Target, a bacterial protein of the hemerythrin family: MSAIAWNDELELGLPLVDEQHRRLIDRYNELAAAYRRREPDDDLAQRLGILLECAVVHFNSEEALMASLGYAGLEEHREEHQDLLQRVRRFQAALAEGRQTITLPVLQYLQHWLLGHVRGADSDFARAARRLAAEALVAQPS

Starting design, an antibody Fv: VH: EVQLVESGGGLVQPGGSLRLSCAASGFDVYDKKMHWVRQAPGKGLEWVASIRVYSGRTYYADSVKGRFTISADTSKNTAYLQMNSLRAEDTAVYYCARLGDDRDLDYWGQGTLVTVSS VL: DIQMTQSPSSLSASVGDRVTITCRASQSINNALAWYQQKPGKAPKLLIYSASSLQSGVPSRFSGSRSGTDFTLTISSLQPEDFATYYCQQGKRSPYTFGQGTKVEIK

Modelled complex:
Amino acid sequence: MSAIAWNDELELGLPLVDEQHRRLIDRYNELAAAYRRREPDDDLAQRLGILLECAVVHFNSEEALMASLGYAGLEEHREEHQDLLQRVRRFQAALAEGRQTITLPVLQYLQHWLLGHVRGADSDFARAARRLAAEALVAQPS
Amino acid sequence: EVQLVESGGGLVQPGGSLRLSCAASGFDVYDKKMHWVRQAPGKGLEWVASIRVYSGRTYYADSVKGRFTISADTSKNTAYLQMNSLRAEDTAVYYCARLGDDRDLDYWGQGTLVTVSS
Amino acid sequence: DIQMTQSPSSLSASVGDRVTITCRASQSINNALAWYQQKPGKAPKLLIYSASSLQSGVPSRFSGSRSGTDFTLTISSLQPEDFATYYCQQGKRSPYTFGQGTKVEIK
Repeated sequence: MSAIAWNDELELGLPLVDEQHRRLIDRYNELAAAYRRREPDDDLAQRLGILLECAVVHFNSEEALMASLGYAGLEEHREEHQDLLQRVRRFQAALAEGRQTITLPVLQYLQHWLLGHVRGADSDFARAARRLAAEALVAQPS
Repeated sequence: EVQLVESGGGLVQPGGSLRLSCAASGFDVYDKKMHWVRQAPGKGLEWVASIRVYSGRTYYADSVKGRFTISADTSKNTAYLQMNSLRAEDTAVYYCARLGDDRDLDYWGQGTLVTVSS
Repeated sequence: DIQMTQSPSSLSASVGDRVTITCRASQSINNALAWYQQKPGKAPKLLIYSASSLQSGVPSRFSGSRSGTDFTLTISSLQPEDFATYYCQQGKRSPYTFGQGTKVEIK
């Protein structure tokens, strides 16, 4: 599975959000690289946990920004975040019980979700935020 | 240029099935939330279903829940509406539309007519 | 579910008239309110997004405003091409409900 390279399509123009997306992508790339090096399943599971912790921090920060701007799409965006977290947590439980392992399809799912979410729902928010208030965005510099 | 083109409408008996297609160009359906909106003859607009493709999350109006399935094929850049157990009250022009950045439907297709009649 | 109550259901007006159409949301939708114009046999066309922002290519005689959950579409000087049916829609969350529509007819 190829690493995600940062590029202009991922740049949303919201410095805090862009920095957090870079951190998420770094954690994904570290997990993917560990998989390619054939690290033990327990080490891969730990790296998935680190990625998930990074995602929770980012989701909370992003949702707080949306709330502060009065973004009308906040509730649906929050639901997308919770759907991913619920799916990953269920998968983590299966890993811990030995019923599943981290495989190429799992990495492909995570990659496609990250790229789709950044290009889609987060990009929708970034464009709306530029129209709502530049001053609210200054409260969250990176 | 953004374009949406619906197809697959026609005459069907009650209890029958149809699949509508919405071919998109000028953007990736993967990146947007896609909608189906219908309009019964002489009536107003009614939202039917939505999909956010990358997440697989779908939404349905209560009037169609359990009978209609929205889906998409990113390789064809096309959204679909599978309509099963059709009823006379499902007779309408069906529009495909895209959710814009400001939660508006900024682009619409031309519509495709579905007639459910004995 | 968020209900959108649109009024009036129809109105008659002459070219040059000022026309006002209102929608009320049953709960807060912030600025997630759009106005559409639909002519017979055609798909709806976006006029106003975010309650008050004019879509590209839409004439400046169209305007939108918000007061709490009350939203207004105004046509400052009605033109022959403006005789159509107008719909509001909330875009905050599914179900993305529409108002019942307002038909603007020639007097």

The site is mostly helical. A loop from Gly70 to Gly73 leads into an acidic stretch bearing Glu75, Glu76, Glu79, Glu80 and Asp83. Alongside lie His112, Trp113, Gly116 and His117, followed by a largely basic surface where Arg119, Arg127 and Arg131 flank Asp124. The starting Fv sets basic side chains against the acidic stretch and aspartates against the arginines.

Binder residues are marked VH or VL and numbered sequentially along each chain; unmarked residues belong to the target. All structures and binding outcomes here are a model's predictions, not measurements.

## VH R52E and VL K92Q

This pair is computed to be strongly unfavorable. VH Arg52, in CDR-H2, forms salt bridges with Glu80 and Asp124 and rests on Ala121, whereas VL Lys92, in CDR-L3, only grazes Ala72 and Glu76. The mutant cannot be placed reliably on the target. Repulsion of the new glutamate by the target's carboxylates is a likely cause, though the substitutions are not separated. The starting Fv remains the working design.

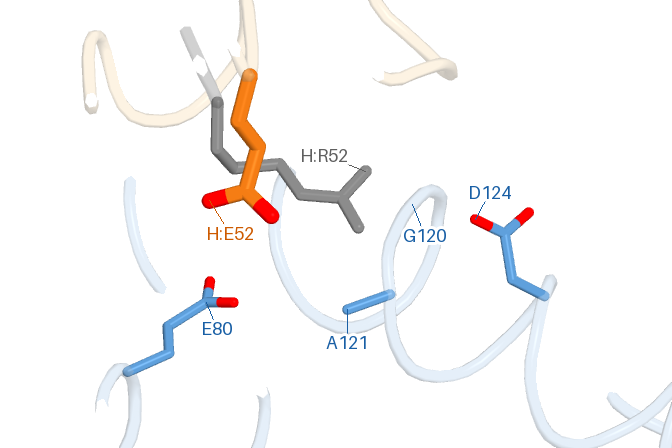
VH R52E, with the old side chain gray, the new one orange, and target Glu80, Gly120, Ala121 and Asp124 blue. Dashes in these pictures mark polar contacts in a single prediction; the discussion ignores those that don't recur across predictions.

## VH Y30Q and VH R103D

Predicted binding is greatly reduced, and the pair is dropped. VH Tyr30, in CDR-H1, hydrogen-bonds to the His112 backbone and lies against Gly116. VH Arg103, in CDR-H3, covers Ala72 and Gly73 and pairs with Glu76. No dependable structure emerges for the mutant, so the cost may lie in the lost ring, in an acid facing Glu76, or in both.

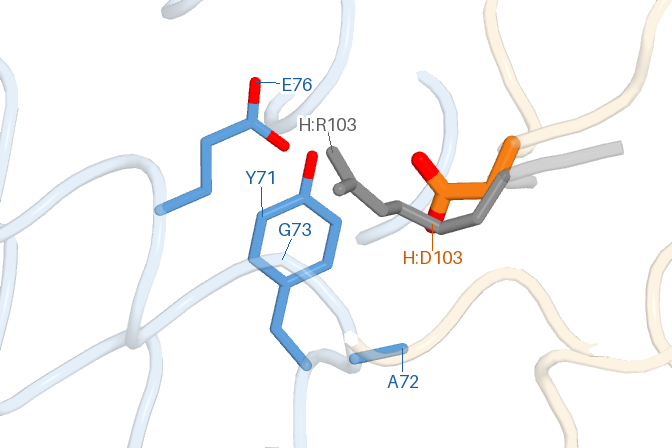
VH R103D beside target Tyr71, Ala72, Gly73 and Glu76.

## VH Y30T and VL R93K

The predicted effect is negative. VL Lys93, in CDR-L3, gains packing and a salt bridge at Glu75, which the arginine only brushes. VH Thr30, however, keeps no lasting contact with the target. A small side chain probably cannot reach His112 and Gly116, and the new ion pair does not appear to compensate. Neither substitution is kept.

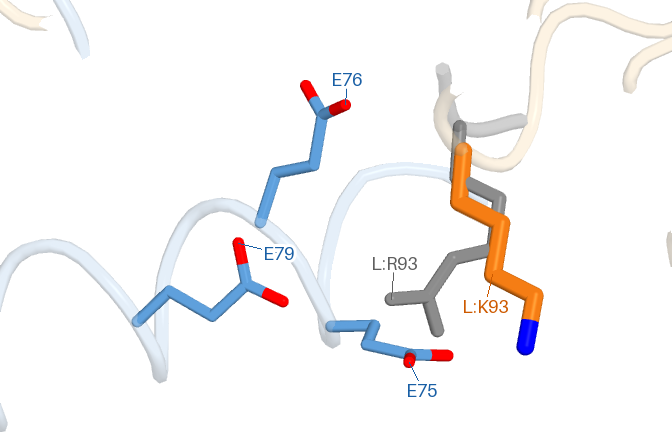
VL R93K beside target Glu75, Glu76 and Glu79.

## VH Y30H and VH Y54M

Replacing both tyrosines is computed to be highly unfavorable, so the working design stands. VH Tyr54, in CDR-H2, hydrogen-bonds to Glu80 and His117 while lying against Trp113, Gly116 and His117. Methionine offers neither its ring nor its hydroxyl, and histidine makes VH position 30 smaller and more polar. Either could loosen the fit, but the mutant's placement is too uncertain to tell.

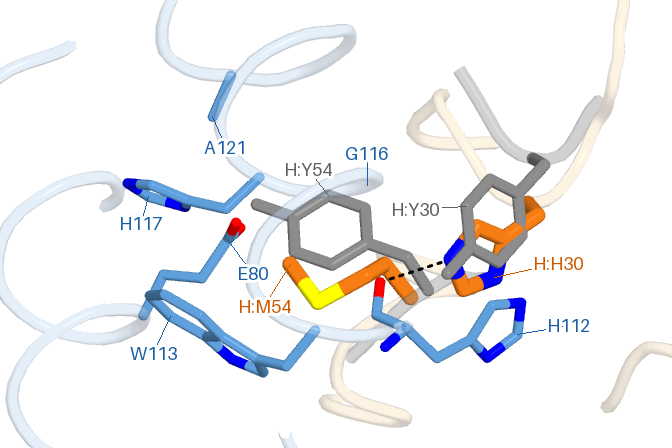
VH Y54M and VH Y30H with target Glu80, His112, Trp113, Gly116 and His117.

## VH Y30F and VH D31I

Predicted binding is greatly improved, and this mutant becomes the working design. VH Phe30 gives up the hydrogen bond to the His112 backbone and packs against both His112 and Gly116. Next to it, VH Ile31 loses the aspartate's salt bridge but still leans on Arg119. VH Tyr54 also shifts, exchanging its Trp113 contact and His117 hydrogen bond for packing on Glu80 and a bond to the Ala121 backbone.

This patch seems to suit nonpolar side chains, which are cheaper to remove from water and can lie along an arginine's aliphatic stem. The gain belongs to the pair, since neither substitution is tested alone.

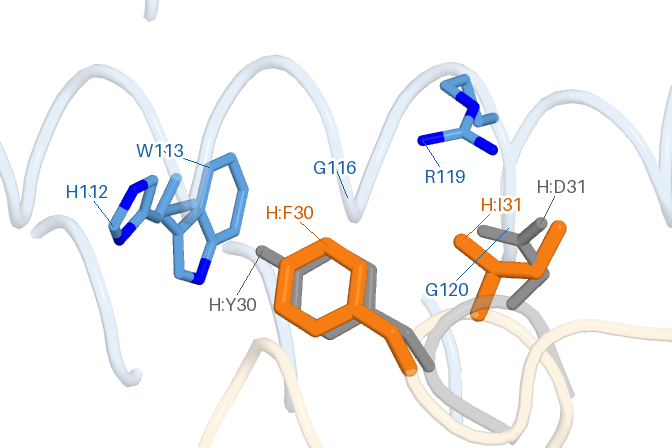
VH Y30F and VH D31I with target His112, Gly116, Arg119 and Gly120.

## VH Y54T and VH R103P

The predicted effect is strongly negative, and no trustworthy bound structure results. Threonine is probably too short to span Glu80, Gly116 and His117 as VH Tyr54 does. Proline cannot form the salt bridge between VH Arg103 and Glu76, and it may also distort CDR-H3. Both are discarded.

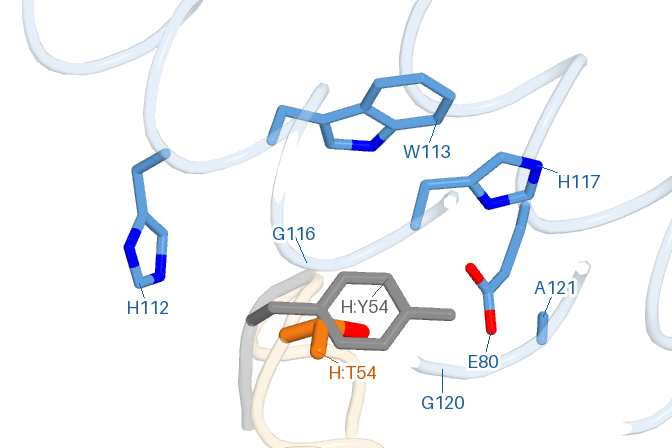
VH Y54T with target Glu80, Trp113, Gly116, His117 and Ala121.

## VH D28I

This CDR-H1 substitution is computed to be unfavorable and is not retained. In this comparison, aspartate and isoleucine alike only skim Arg119. Nearby, VH Phe30 loses its packing on His112, and VH Tyr54 trades its Ala121 hydrogen bond for one to His117. The aspartate may help by attracting Arg119 from a distance or by holding the loop in shape.

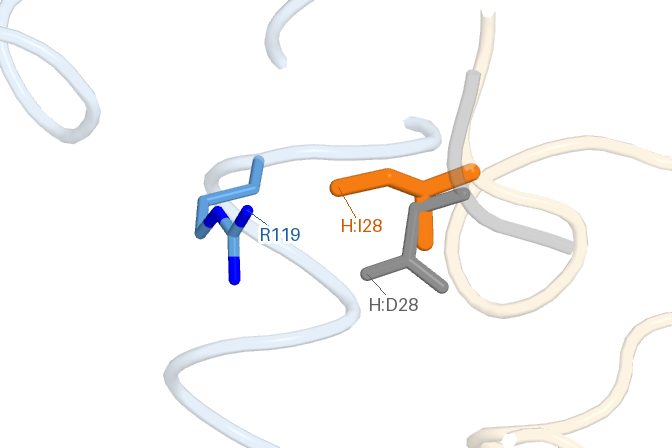
VH D28I beside target Arg119.

## VL K92Y

The predicted effect is positive, and VL Tyr92 enters the working design. Where the lysine hardly reaches Ala72 and Glu75, the ring settles against Glu75. The salt bridge to Glu79 passes from VH Arg57 to VL Arg93, while VH Arg52 releases Asp124 and VH Tyr54 loses its Ala121 bond. The benefit could come from the added packing or from this wider rearrangement.

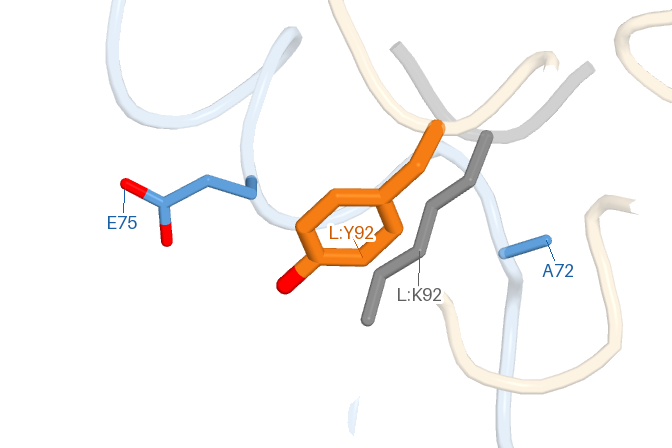
VL K92Y beside target Ala72 and Glu75.

## VH Y54G and VL R93A

With these substitutions, predicted binding is sharply reduced. VH Gly54 has only faint contact with His112 and Gly116, losing the tyrosine's hold on Glu80 and His117. VL Ala93 forfeits the salt bridges to Glu75 and Glu79. VH Arg52 switches from Glu80 to Asp124, and VH Ser55 bonds to Glu80, but these adjustments apparently cannot replace the missing side chains. The working design stays as it is.

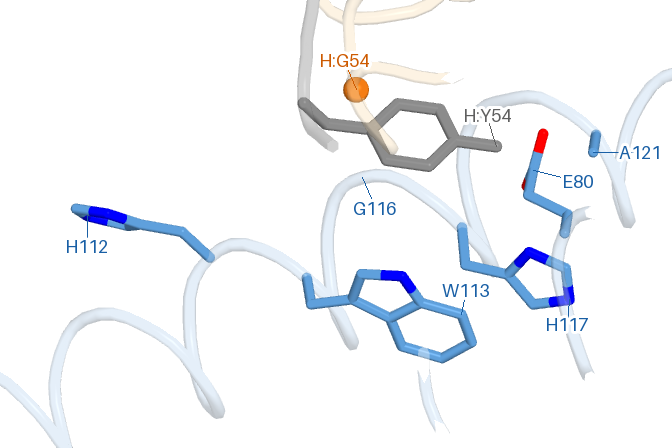
VH Y54G with target Glu80, His112, Trp113, Gly116 and His117.

## VH D101S and VH R103Q

This CDR-H3 pair is computed to be favorable and is carried forward. VH Asp101 forms salt bridges with Arg127 and Arg131 but sits close to the like charge of Asp124. Serine instead hydrogen-bonds to both Asp124 and Arg127, and its backbone bonds to Tyr71. VH Gln103 loses the arginine's salt bridge but packs against Gly73 and Glu76. Elsewhere, Glu79 leaves VL Arg93 for VH Arg57 and VH Tyr59, and the VH Ser55 backbone bonds to Tyr109.

A neutral hydroxyl plausibly suits a spot where opposite charges adjoin, although each substitution's share of the gain is unknown.

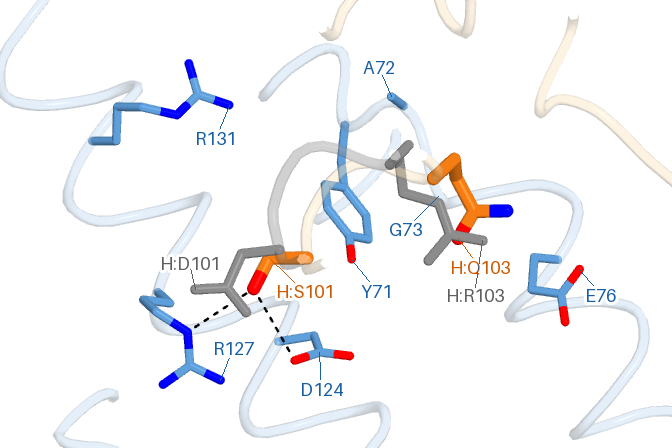
VH D101S and VH R103Q with target Tyr71, Gly73, Glu76, Asp124, Arg127 and Arg131.

## VL S50N

Predicted binding is essentially unchanged, and the serine stays. This CDR-L2 position lies at the rim, where serine brushes Ala72 and Arg131 and asparagine brushes Ala72 and Leu132. VL Asn31 loses its contacts with Gly70 and Ala72 while VH Gln103 gains one with Ala72, with little apparent net consequence.

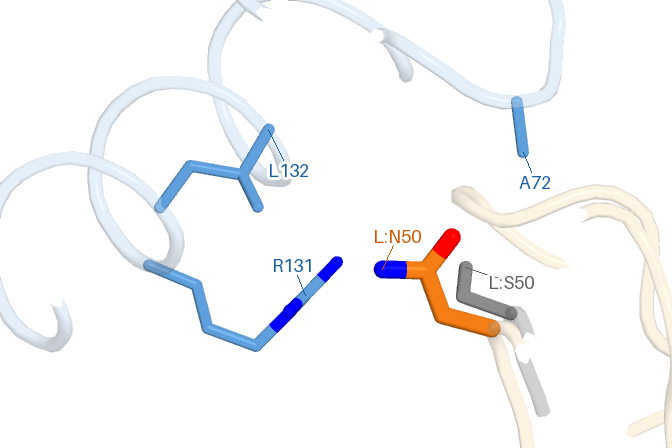
VL S50N beside target Ala72, Arg131 and Leu132.

## VL Y92A

The predicted effect is neutral, and the working design keeps its tyrosine. Alanine scarcely reaches Glu75 and Glu76, and VL Asn31 no longer rests on Ala72. The ring's packing on Glu75 thus seems dispensable here, which suggests that the earlier gain from VL K92Y owes more to removing lysine.

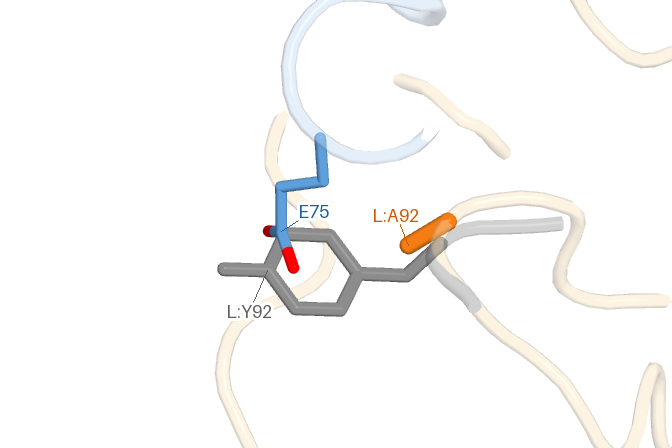
VL Y92A beside target Glu75.

## VL Y96F

Removing this CDR-L3 hydroxyl is computed to be about neutral, and the change is not adopted. The hydrogen bond to Glu76 disappears, as do the bond from VH Ser101 to Asp124 and the contacts of VL Asn31 with Gly70 and Ala72. Glu76 still pairs with VH Lys33, which may explain why the hydroxyl can be spared.

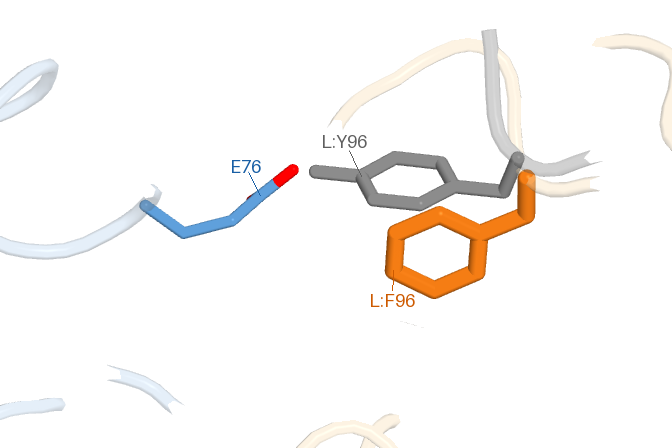
VL Y96F beside target Glu76.

## VH Y59Q

This substitution leaves predicted binding about unchanged and is set aside. VH Tyr59, in CDR-H2, packs against Glu79 and hydrogen-bonds to it, whereas glutamine bonds to Glu76. VH Arg57 moves a salt bridge from Asp83 to Glu76, and VH Ser101 loses its bond to Asp124. The acidic stretch seems to offer alternative partners of similar value.

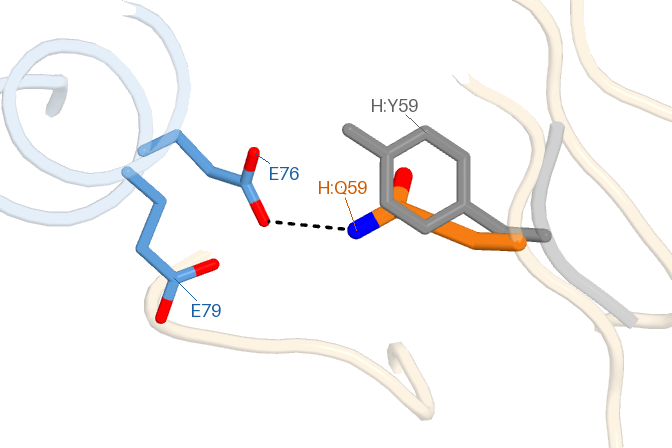
VH Y59Q beside target Glu76 and Glu79.

## VH Q103Y and VL Y92K

Predicted binding is reduced, and neither substitution is kept. VH Tyr103 retains the packing on Gly73 and Glu76 and adds Tyr71, while VL Lys92 still lies against Glu75. VL Tyr96 replaces VH Lys33 in packing on Glu76, and VL Asn31 leaves Ala72. These contacts do not clearly explain the decline. It is consistent with lysine being a poor fit at VL position 92, but bulk at VH position 103 could also contribute.

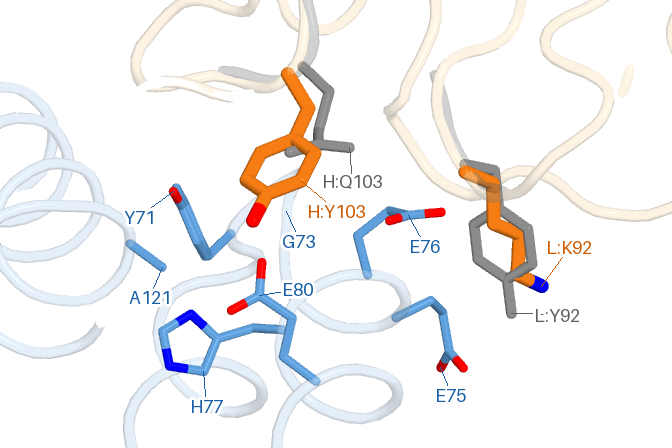
VH Q103Y and VL Y92K with target Tyr71, Gly73, Glu75 and Glu76.

## The resulting design

The best design overall carries VH Y30F, D31I, D101S and R103Q with VL K92Y. Its predicted binding is greatly improved over the start, and its interface is modelled with confidence.

Final sequence: VH: EVQLVESGGGLVQPGGSLRLSCAASGFDVFIKKMHWVRQAPGKGLEWVASIRVYSGRTYYADSVKGRFTISADTSKNTAYLQMNSLRAEDTAVYYCARLGSDQDLDYWGQGTLVTVSS VL: DIQMTQSPSSLSASVGDRVTITCRASQSINNALAWYQQKPGKAPKLLIYSASSLQSGVPSRFSGSRSGTDFTLTISSLQPEDFATYYCQQGYRSPYTFGQGTKVEIK

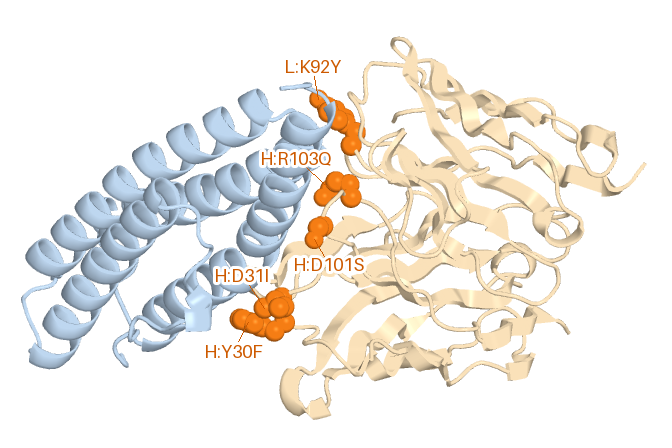
The whole final complex, with the target pale blue, the binder pale orange and side chains that differ from the start as orange spheres.

The predictions favor aromatic packing on the target helix from His112 to His117. VH Phe30 and VH Tyr54 supply it, with the tyrosine also bonding to Glu80 and His117 and nonpolar VH Ile31 covering Arg119 and Gly120. VH Lys33, VH Arg52 and VH Arg57 meet the acidic stretch, while VH Asp28 and VH Asp102 pair with Arg119 and Arg131, although most of these ion pairs are not tested individually. In CDR-H3, the neutral polar combination of VH Ser101 and VH Gln103 is preferred to the original charges.

VL position 92 accepts tyrosine or alanine and appears to do less well with lysine. VL positions 50 and 96 and VH position 59 tolerate the substitutions tried. On evidence that comes mostly from paired substitutions, the predictions argue against placing acids opposite Glu76 or Glu80, giving up the six-membered rings at VH positions 30 and 54, or extending the nonpolar patch to VH position 28.